# Designing a minibinder against acetoacetyl-CoA reductase

The target is acetoacetyl-CoA reductase from Alphaproteobacteria: MARVALVTGGTRGIGAAIAKKLKEAGYKAVVCDVVEDQLKAFTAETGIPGYKIDVSSHADVAEGVKRIEAEQGPIDILVNNAGITRDSIMVKMTREKNWDPVIAVNLGSVFNTCNLVLPGMNARKWGRIVNISSMNGQRGQIGQANYCASKAGVIGYSRAIALEAARNGVTINVICPGFIKTEMTAAMPPEVLEGAVKQIPLGRIGMPDDIANGVVFLASESAAWITGHTLSINGGQFME

The starting binder is: SEYAEFFASLSREDQNLIAAGPMQDFMFHYDYPPEEIESGSAPPAILEDYKNHLAFLQELKEERREAKRAAQ

Predicted structure:
């Protein structure tokens, strides 16, 4: 029976690439998101089941996880990818508009999903959690004190739960993506894109599949000795 | 689009700064072209976050203009 893999924020961008690559690898991929039209379109395109879940709500995640497991089977692979930005210069940020929403979604959701999924993984003595952080959580970025705090917080959180889960054969790792091609990179002036690419030692902008390949590896049986790790996938742009 | 016109109005240095993070991270999470958001073709929930992104870009442009004046 194929292992069930849940990808949060899985209907677009990097999340969609992860879900598709997990399905291609033979897993039973499942996605969740908050926008009904995106879920319907993604399922119609890919055949991957989608669930409407506000991951910042612990109660909503509890109901959604229960429904996914009843309909699809126990969640053995969890990929926390959902995220938002609410950028501002730090001294102009407000709690309501900038800080609280970003912390609740980018960090709070990782707690919500792990808190509700990890007990089953521990009981079954097998699990994989891959949490998507960001290169900017490692290095910082002007205007993103909230985003950077949330993404750095994911790293520290993941290390702690990796230690707790290890005795149960559950691994928990983090991926920090670098500069990844999106629909909007075509809107950049060529000179700006060239300038950004010059900062990447491998000499090209990354693709969503460059991240998805890392997720599939960390979710595999071959990655059983890797836990508590932060894997930078950024073409060499940032090293720590 | 309004986004493309605003971005083109920036200095090269400001374009590079925005492309290195704020633009990239918005694109990671939303992945809709500005034209679809501005026209109403993208889901309505994204419009509010897009407006916040535009407001931040204007905020950053003004901050850097003030820094340049202070350095002169």
């Amino acid at each position: 029976m194929a292992r069930v893999a849940l990808v949060t924020g899985g209907t677009r961008g990097i999340g969609a690439a992860i879900a598709k690559k997990l399905k291609e690898a033979g897993y039973k991929a499942v996605v969740c998101d908050v926008v009904e039209d995106q879920l319907k379109a993604f399922t119609a395109e890919t055949g991957i089941p989608g669930y409407k879940i506000d991951v910042s709500s612990h109660a909503d995640v509890a109901e959604g996880v229960k429904r996914i497991e009843a309909e699809q089977g126990p969640i053995d692979i969890l990929v926390n990818n959902a995220g938002i930005t609410r950028d501002s210069i730090m001294v102009k940020m407000t709690r309501e508009k900038n800080w609280d929403p970003v912390i609740a979604v980018n960090l709070g959701s990782v707690f919500n999903t792990c808190n509700l999924v990890l007990p089953g993984m521990n009981a079954r003595k097998w699990g994989r959690i891959v949490n998507i952080s960001s290169m900017n959580g490692q290095r910082g970025q002007i205007g993103q004190a909230n985003y950077c705090a949330s993404k750095a917080g994911v790293i520290g959180y993941s290390r702690a739960i990796a230690l707790e889960a290890a005795r149960n054969g559950v691994t928990i790792n983090v991926i920090c993506p670098g500069f990844i091609k999106t629909e909007m990179t075509a809107a950049m002036p060529p000179e700006v894109l060239e300038g950004a690419v010059k900062q990447i030692p491998l000499g090209r902008i990354g693709m969503p599949d460059d991240i998805a390949n890392g997720v599939v590896f960390l979710a595999s049986e071959s990655a059983a000795w890797i836990t508590g790790h932060t894997l930078s996938i950024n073409g060499g742009q940032f090293m720590e | 689009s309004e986004y493309a016109e605003f971005f083109a109005s920036l200095s090269r240095e400001d374009q590079n700064l925005i492309a290195a993070g704020p633009m990239q991270d918005f694109m990671f999470h939303y992945d809709y072209p500005p034209e679809e958001i501005e026209s109403g073709s993208a889901p309505p929930a994204i419009l509010e976050d897009y407006k916040n992104h535009l407001a931040f870009l204007q905020e950053l442009k003004e901050e850097r203009r003030e820094a340049k004046r202070a350095a002169q």

Every structure and every change in binding described here is predicted by computation, and none is measured.

## Trial 1: aspartate 31 to serine

Q: The starting binder has no reliable placement on the target, so the contacts of its loop residue Asp31 are unknown. Does swapping it to serine give a better, worse or equivalent predicted binder?

A: About equivalent, so the starting design remains the incumbent, the best so far. Ser31 rests against target Arg12 and forms a backbone hydrogen bond with it, to no evident benefit.

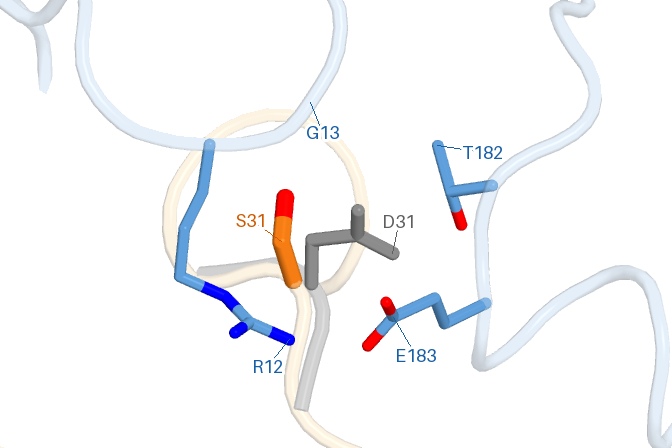
Aspartate 31 to serine, with the old side chain gray, the new one orange, and target Arg12, Gly13, Thr182 and Glu183 blue. Dashes in these pictures mark polar contacts in a single prediction; the description keeps to bonds found in a majority of the models.

## Trial 2: methionine 27 to glutamine

Q: Binder Met27, in helix 2, has no known partners either. Is the predicted effect of polar glutamine on affinity enhancing, neutral or detrimental?

A: Neutral, and the swap is dropped. The binder's placement stays uncertain, leaving no contacts to interpret.

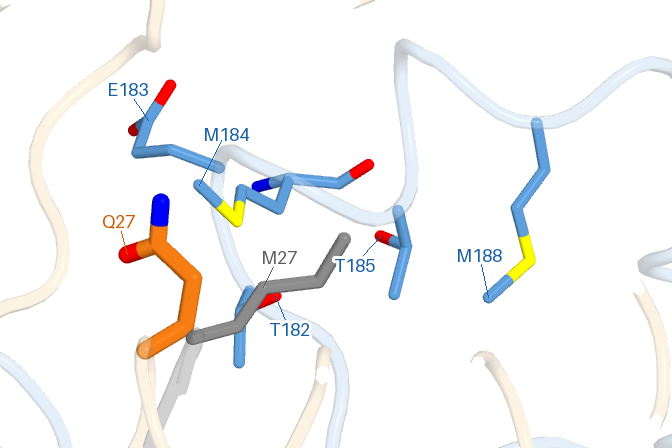
Methionine 27 to glutamine, with target Thr182, Met184 and Met188.

## Trial 3: glutamine 24 to tryptophan, proline 43 to tyrosine, glutamate 59 to phenylalanine

Q: These swaps put aromatic rings into helix 2, a loop and helix 4 of the still unplaced binder. Are they expected to enhance or reduce affinity?

A: They are expected to reduce it, and none is kept. Without a dependable complex, the cause cannot be traced.

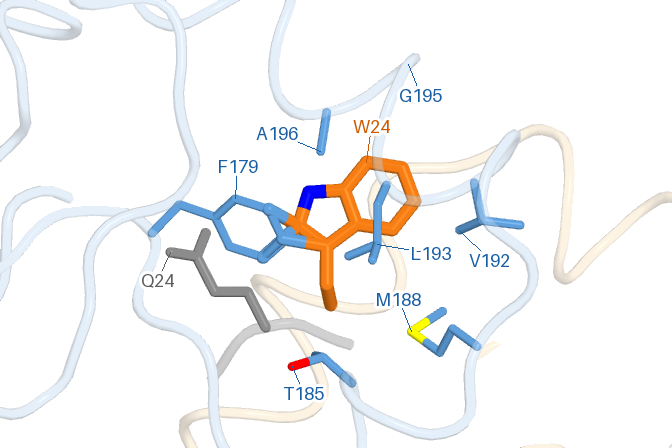
Glutamine 24 to tryptophan, with target Phe179, Met188 and Val192.

## Trial 4: asparagine 16 to tyrosine, alanine 20 to leucine, tyrosine 30 to phenylalanine

Q: Binder Asn16 and Ala20 lie in helix 2 and Tyr30 in a loop, all without established contacts. Can this more hydrophobic variant out-bind the incumbent in prediction?

A: No, it ties and is set aside. The added hydrophobic surface does not settle where the binder sits.

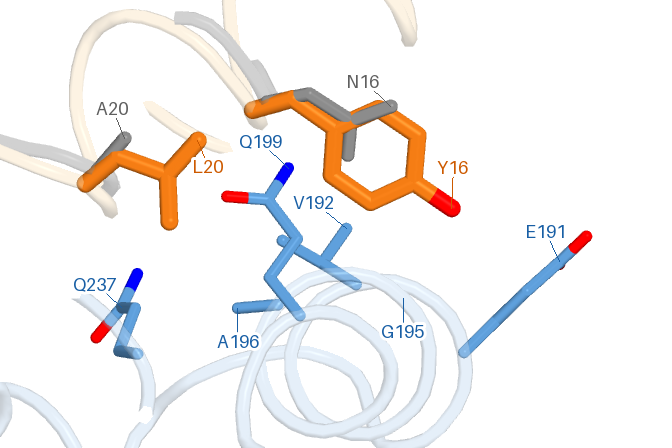
Asparagine 16 to tyrosine and alanine 20 to leucine, with target Glu191, Val192, Ala196 and Gln199.

## Trial 5: asparagine 52 to glutamate

Q: This swap adds a negative charge to helix 4, where binder Asn52 has no assignable partner. Is the predicted binder better, worse or equivalent?

A: Far better, and it becomes the incumbent. The binder now has a credible placement, with Glu52 forming a salt bridge to target Lys97. Glutamate is longer than asparagine and complements the lysine's charge, which probably helps anchor helix 4.

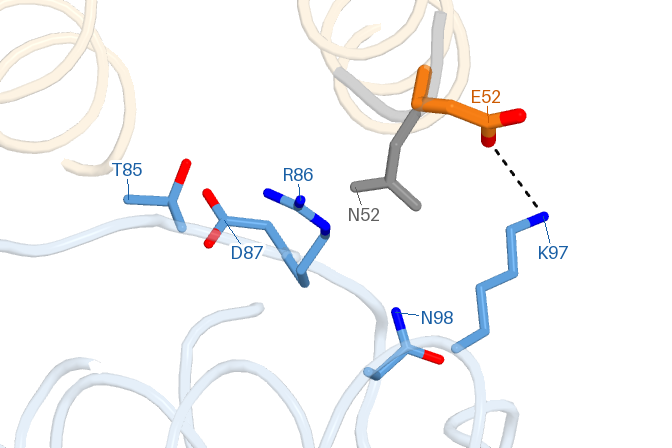
Asparagine 52 to glutamate, with target Arg86, Asp87 and Lys97.

## Trial 6: tyrosine 32 to threonine

Q: The binder's loop residue Tyr32 lies against target Arg12 and Gln38 and hydrogen-bonds to the latter. Would you class threonine as enhancing, neutral or detrimental to predicted affinity?

A: Detrimental, so the incumbent stands. Thr32 only grazes target Glu183 and Met184. Binder Phe7, Met23 and Met27 also lose their packing against target Met188, Met184 and Phe179, respectively. Threonine is probably too short to reach the ring's former partners.

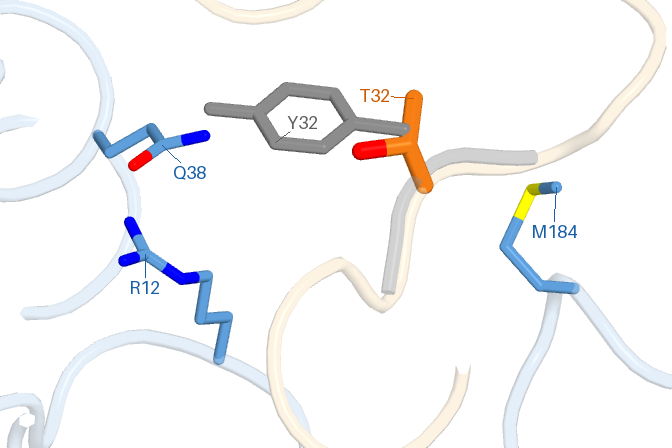
Tyrosine 32 to threonine, with target Arg12, Gln38 and Met184.

## Trial 7: arginine 64 to tryptophan

Q: Binder Arg64, in helix 4, makes no lasting contact with the target. Is tryptophan expected to raise or lower affinity?

A: It is expected to lower it sharply, and Arg64 stays. The variant has no dependable placement. Direct contacts do not explain this, but a residue can evidently matter without touching the target.

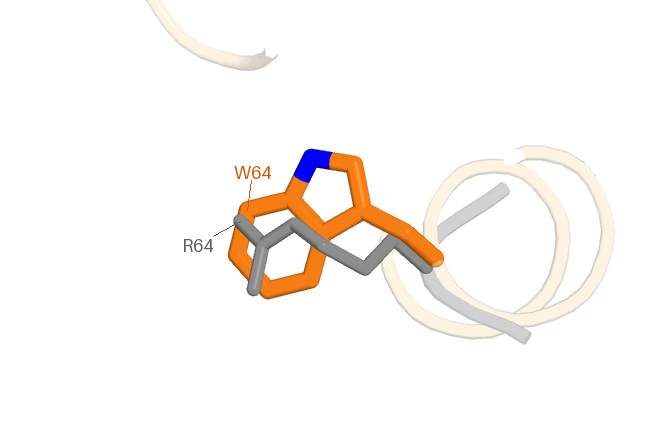
Arginine 64 to tryptophan, with no target residue near enough to be drawn.

## Trial 8: proline 22 to leucine, methionine 27 to alanine, tyrosine 32 to threonine

Q: In helix 2, binder Pro22 touches target Gln141, while Met27 lies against target Phe179, Met184 and Met188 and makes a backbone hydrogen bond to Thr182. Binder Tyr32 meets target Arg12 and Gln38. Is the triple variant predicted to out-bind the incumbent?

A: Yes, and all three swaps are carried forward. Leu22 reaches target Asp87, Gly143 and Gln144 as well as Gln141. Ala27 keeps only target Met184, and Thr32 brushes target Arg12, Glu183 and Met184.

The binder's N-terminal contacts also change. Tyr3 moves from target Met184 and Ala187 to Ile89 and Val91, Phe6 gains target Ile142, and Phe7 leaves target Met188. Leucine's broader packing and this rearrangement may both help, but no single swap can take the credit. Thr32 was unfavorable alone, so it may simply be tolerated here.

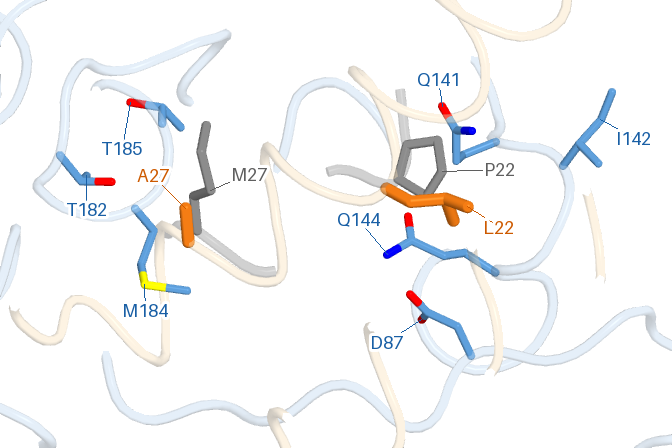
Proline 22 to leucine and methionine 27 to alanine, with target Asp87, Gln141, Gln144 and Met184.

## Trial 9: methionine 23 to phenylalanine

Q: Binder Met23, in helix 2, rests on target Met188. Does phenylalanine make the predicted binder better, worse or equivalent?

A: Worse, so Met23 stays. Phe23 touches target Met184 and Met188, and binder Phe7 gains target Met188, Pro189 and Val192. However, binder Tyr3 and Phe6 let go of target Ile89, Val91 and Ile142. The rigid ring may push the binder into a less favorable arrangement despite its added local packing.

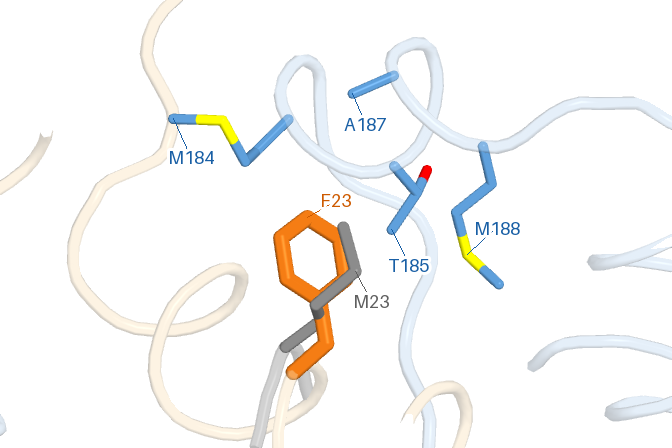
Methionine 23 to phenylalanine, with target Met184, Thr185, Ala187 and Met188.

## Trial 10: phenylalanine 28 to methionine

Q: Binder Phe28, in helix 2, nestles against target Ile14, Ile132 and Pro177. Is methionine enhancing, neutral or detrimental for computed affinity?

A: Neutral, and the incumbent keeps Phe28. Met28 retains only target Ile14, which suggests that a flexible hydrophobic side chain can serve here without matching the ring's every contact.

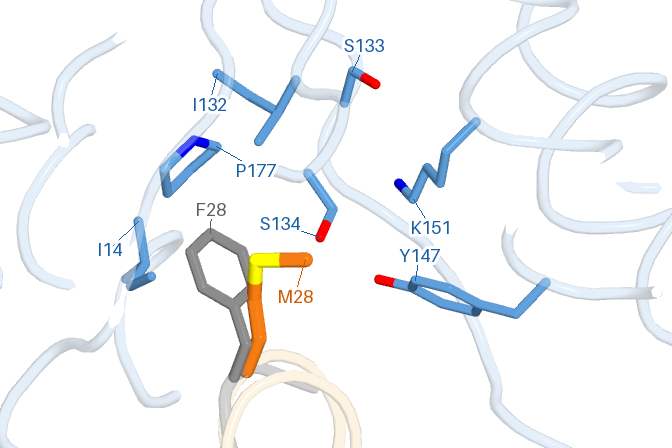
Phenylalanine 28 to methionine, with target Ile14, Ile132 and Pro177.

## Trial 11: aspartate 49 to serine, phenylalanine 56 to glutamine, glutamate 63 to arginine

Q: Along helix 4, binder Asp49 and Glu63 form salt bridges with target Arg86 and Lys92, respectively. Between them, Phe56 covers target Asp87, Ser88, Ile89 and Gly143. Should we expect the swaps to enhance or reduce affinity?

A: A large reduction is expected, and they are discarded. The binder can no longer be placed reliably. Removing both acids, setting a positive charge near a lysine and losing the ring could each contribute, but the trial does not separate them.

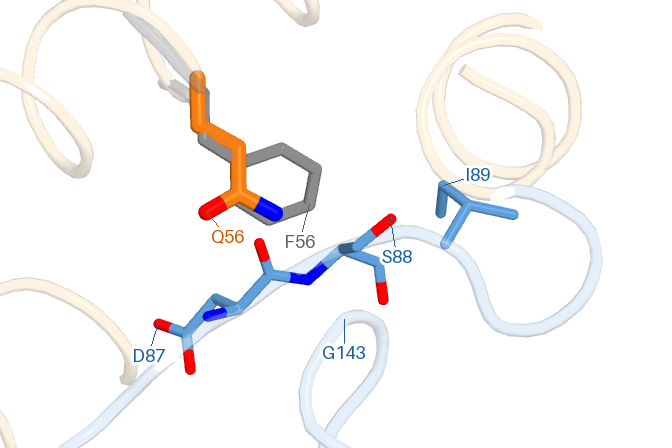
Phenylalanine 56 to glutamine, with the variant overlaid on the earlier design's pose beside target Asp87, Ser88, Ile89 and Gly143.

## Trial 12: leucine 22 to asparagine, tyrosine 50 to leucine, glutamate 52 to aspartate

Q: Binder Leu22 contacts target Asp87, Gln141, Gly143 and Gln144. In helix 4, Tyr50 leans on target Met184, and Glu52 only skims target Lys97 in this incumbent. Can the variant achieve stronger predicted binding?

A: No, it falls far short and is dropped. Its position on the target is uncertain. Asparagine is more polar than leucine, position 50 loses its ring, and aspartate has less reach than glutamate, so any of the three could be responsible.

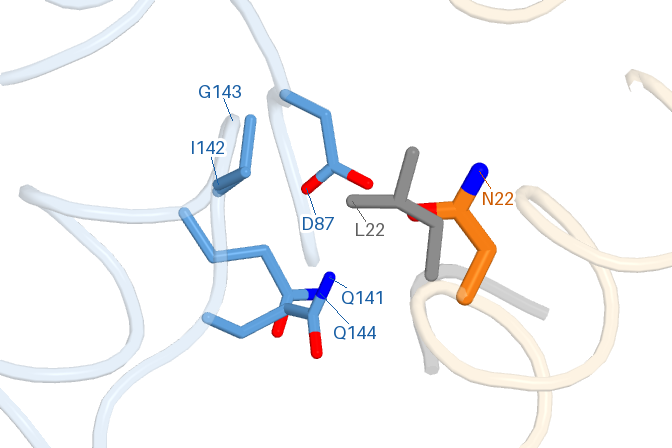
Leucine 22 to asparagine, with target Asp87, Gln141, Gly143 and Gln144.

## Trial 13: methionine 23 to tryptophan, phenylalanine 26 to asparagine, aspartate 49 to glutamate

Q: In helix 2, binder Met23 and Phe26 meet target Met188 and Met184, respectively, while binder Asp49 pairs with target Arg86. Is the variant a better, worse or equivalent binder in prediction?

A: Far worse, and the incumbent holds. No trustworthy complex emerges. A bulky ring at position 23 may be unwelcome, as in trial 9, though losing Phe26 or lengthening the acid could matter as much.

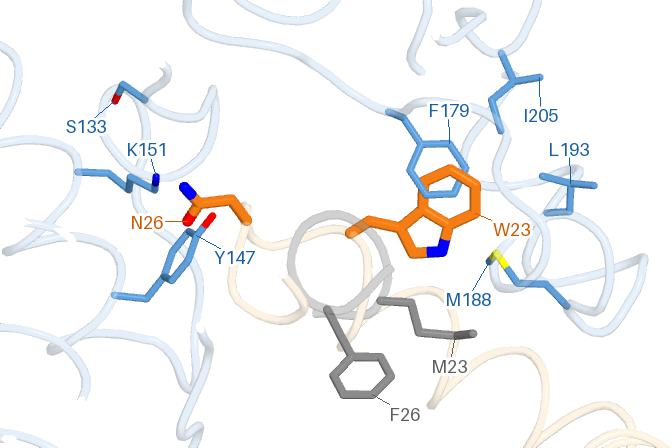
Methionine 23 to tryptophan and phenylalanine 26 to asparagine, with the variant overlaid on the earlier design's pose beside target Tyr147, Phe179 and Met188.

## Trial 14: phenylalanine 6 to leucine

Q: Binder Phe6, in helix 1, sits against target Ile142. Is the modelled effect of leucine on affinity enhancing, neutral or detrimental?

A: Detrimental, so Phe6 stays. Leu6 finds no stable partner. Binder Tyr3 trades target Ile89 and Val91 for Met184, Phe7 gains target Met188 and Val192, and Asn16 loses its packing against target Val192. The shift resembles trial 9 and suggests that the Phe6 ring helps hold the N-terminal segment in place.

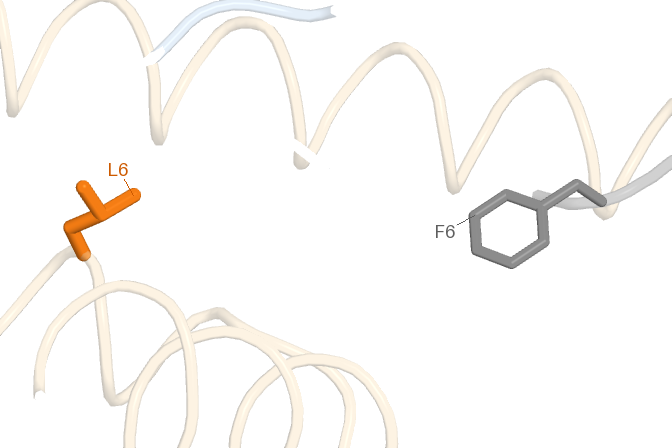
Phenylalanine 6 to leucine, with the old binder overlaid on the new pose and no target residue near enough to be drawn.

## Trial 15: glutamate 2 to glutamine

Q: Binder Glu2, in the N-terminal loop, has no consistent target contact. Is its uncharged counterpart expected to enhance or reduce affinity?

A: It is expected to enhance it, and the variant becomes the incumbent. Gln2 makes only glancing contact with target Val91, which hardly explains the gain. Removing a charge beside that hydrophobic residue may help.

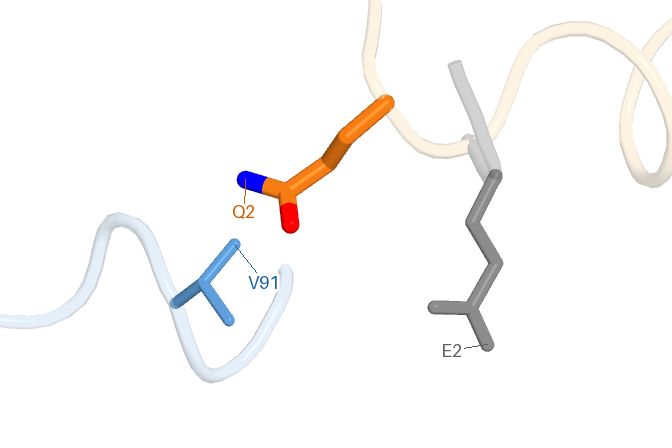
Glutamate 2 to glutamine, with target Val91.

## Trial 16: arginine 12 to isoleucine, alanine 20 to isoleucine, glutamate 63 to tyrosine

Q: In helix 2, binder Arg12 forms a salt bridge with target Glu191, and Ala20 lightly touches target Phe179, Val192 and Ala196. In helix 4, Glu63 pairs with target Lys92. Can this variant out-bind the incumbent in prediction?

A: No, it falls far short and is not kept. Ile12 has no steady partner, Ile20 presses on target Ala196, and Tyr63 lies against target Ile89. Both salt bridges vanish, as does the packing of binder Tyr3 and Phe6 against target Ile89, Val91 and Ile142. The new contacts apparently cannot repay these losses, though no one swap can be blamed.

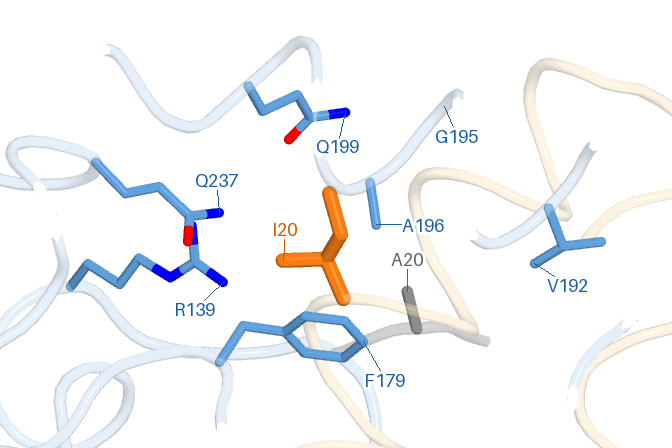
Alanine 20 to isoleucine, with target Phe179, Val192 and Ala196.

## The final design

The best design comes from trial 15 and is predicted to bind far better than the start, with a confidently modelled interface. It carries glutamate 2 to glutamine, proline 22 to leucine, methionine 27 to alanine, tyrosine 32 to threonine and asparagine 52 to glutamate.

Its sequence is: SQYAEFFASLSREDQNLIAAGLMQDFAFHYDTPPEEIESGSAPPAILEDYKEHLAFLQELKEERREAKRAAQ

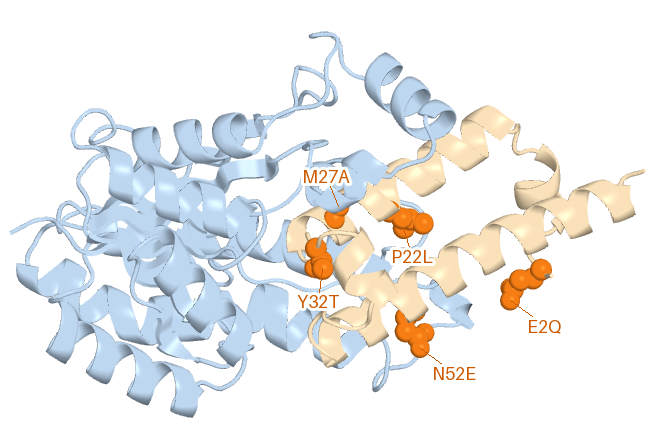
The final complex, with the target pale blue, the binder pale orange and the side chains that differ from the start as orange spheres.

## What this target wants from a binder

The predictions favor an acidic helix 4, with binder Asp49 facing target Arg86, Glu52 facing target Lys97, and Glu59 and Glu63 facing target Lys92. Only Glu52 is supported by a single swap. Beside these acids, binder Phe56 and Leu60 cover target Ile89.

In helix 2, the favored design places hydrophobic Leu22 against the target loop around Gln141, flexible Met23 on target Met188, and Phe26 and Ala27 on target Met184. Position 28 accepts phenylalanine or methionine near target Ile14. Polar side chains complete this face: binder Gln24 hydrogen-bonds to target Ser134, Asp25 to target Ser134, Asn136 and Tyr147, and His29 to target Tyr147, while binder Arg12 pairs with target Glu191. None of these polar residues is tested alone.

Near the N-terminus, the predictions favor uncharged glutamine at position 2 and phenylalanine at 6, with Tyr3 on target Ile89 and Val91 and Phe6 on target Ile142. They disfavor changes that dislodge this packing, aromatic rings at position 23, tryptophan at 64, and sets of swaps that remove salt bridges. A new local contact is worth weighing against whatever the rest of the binder gives up for it.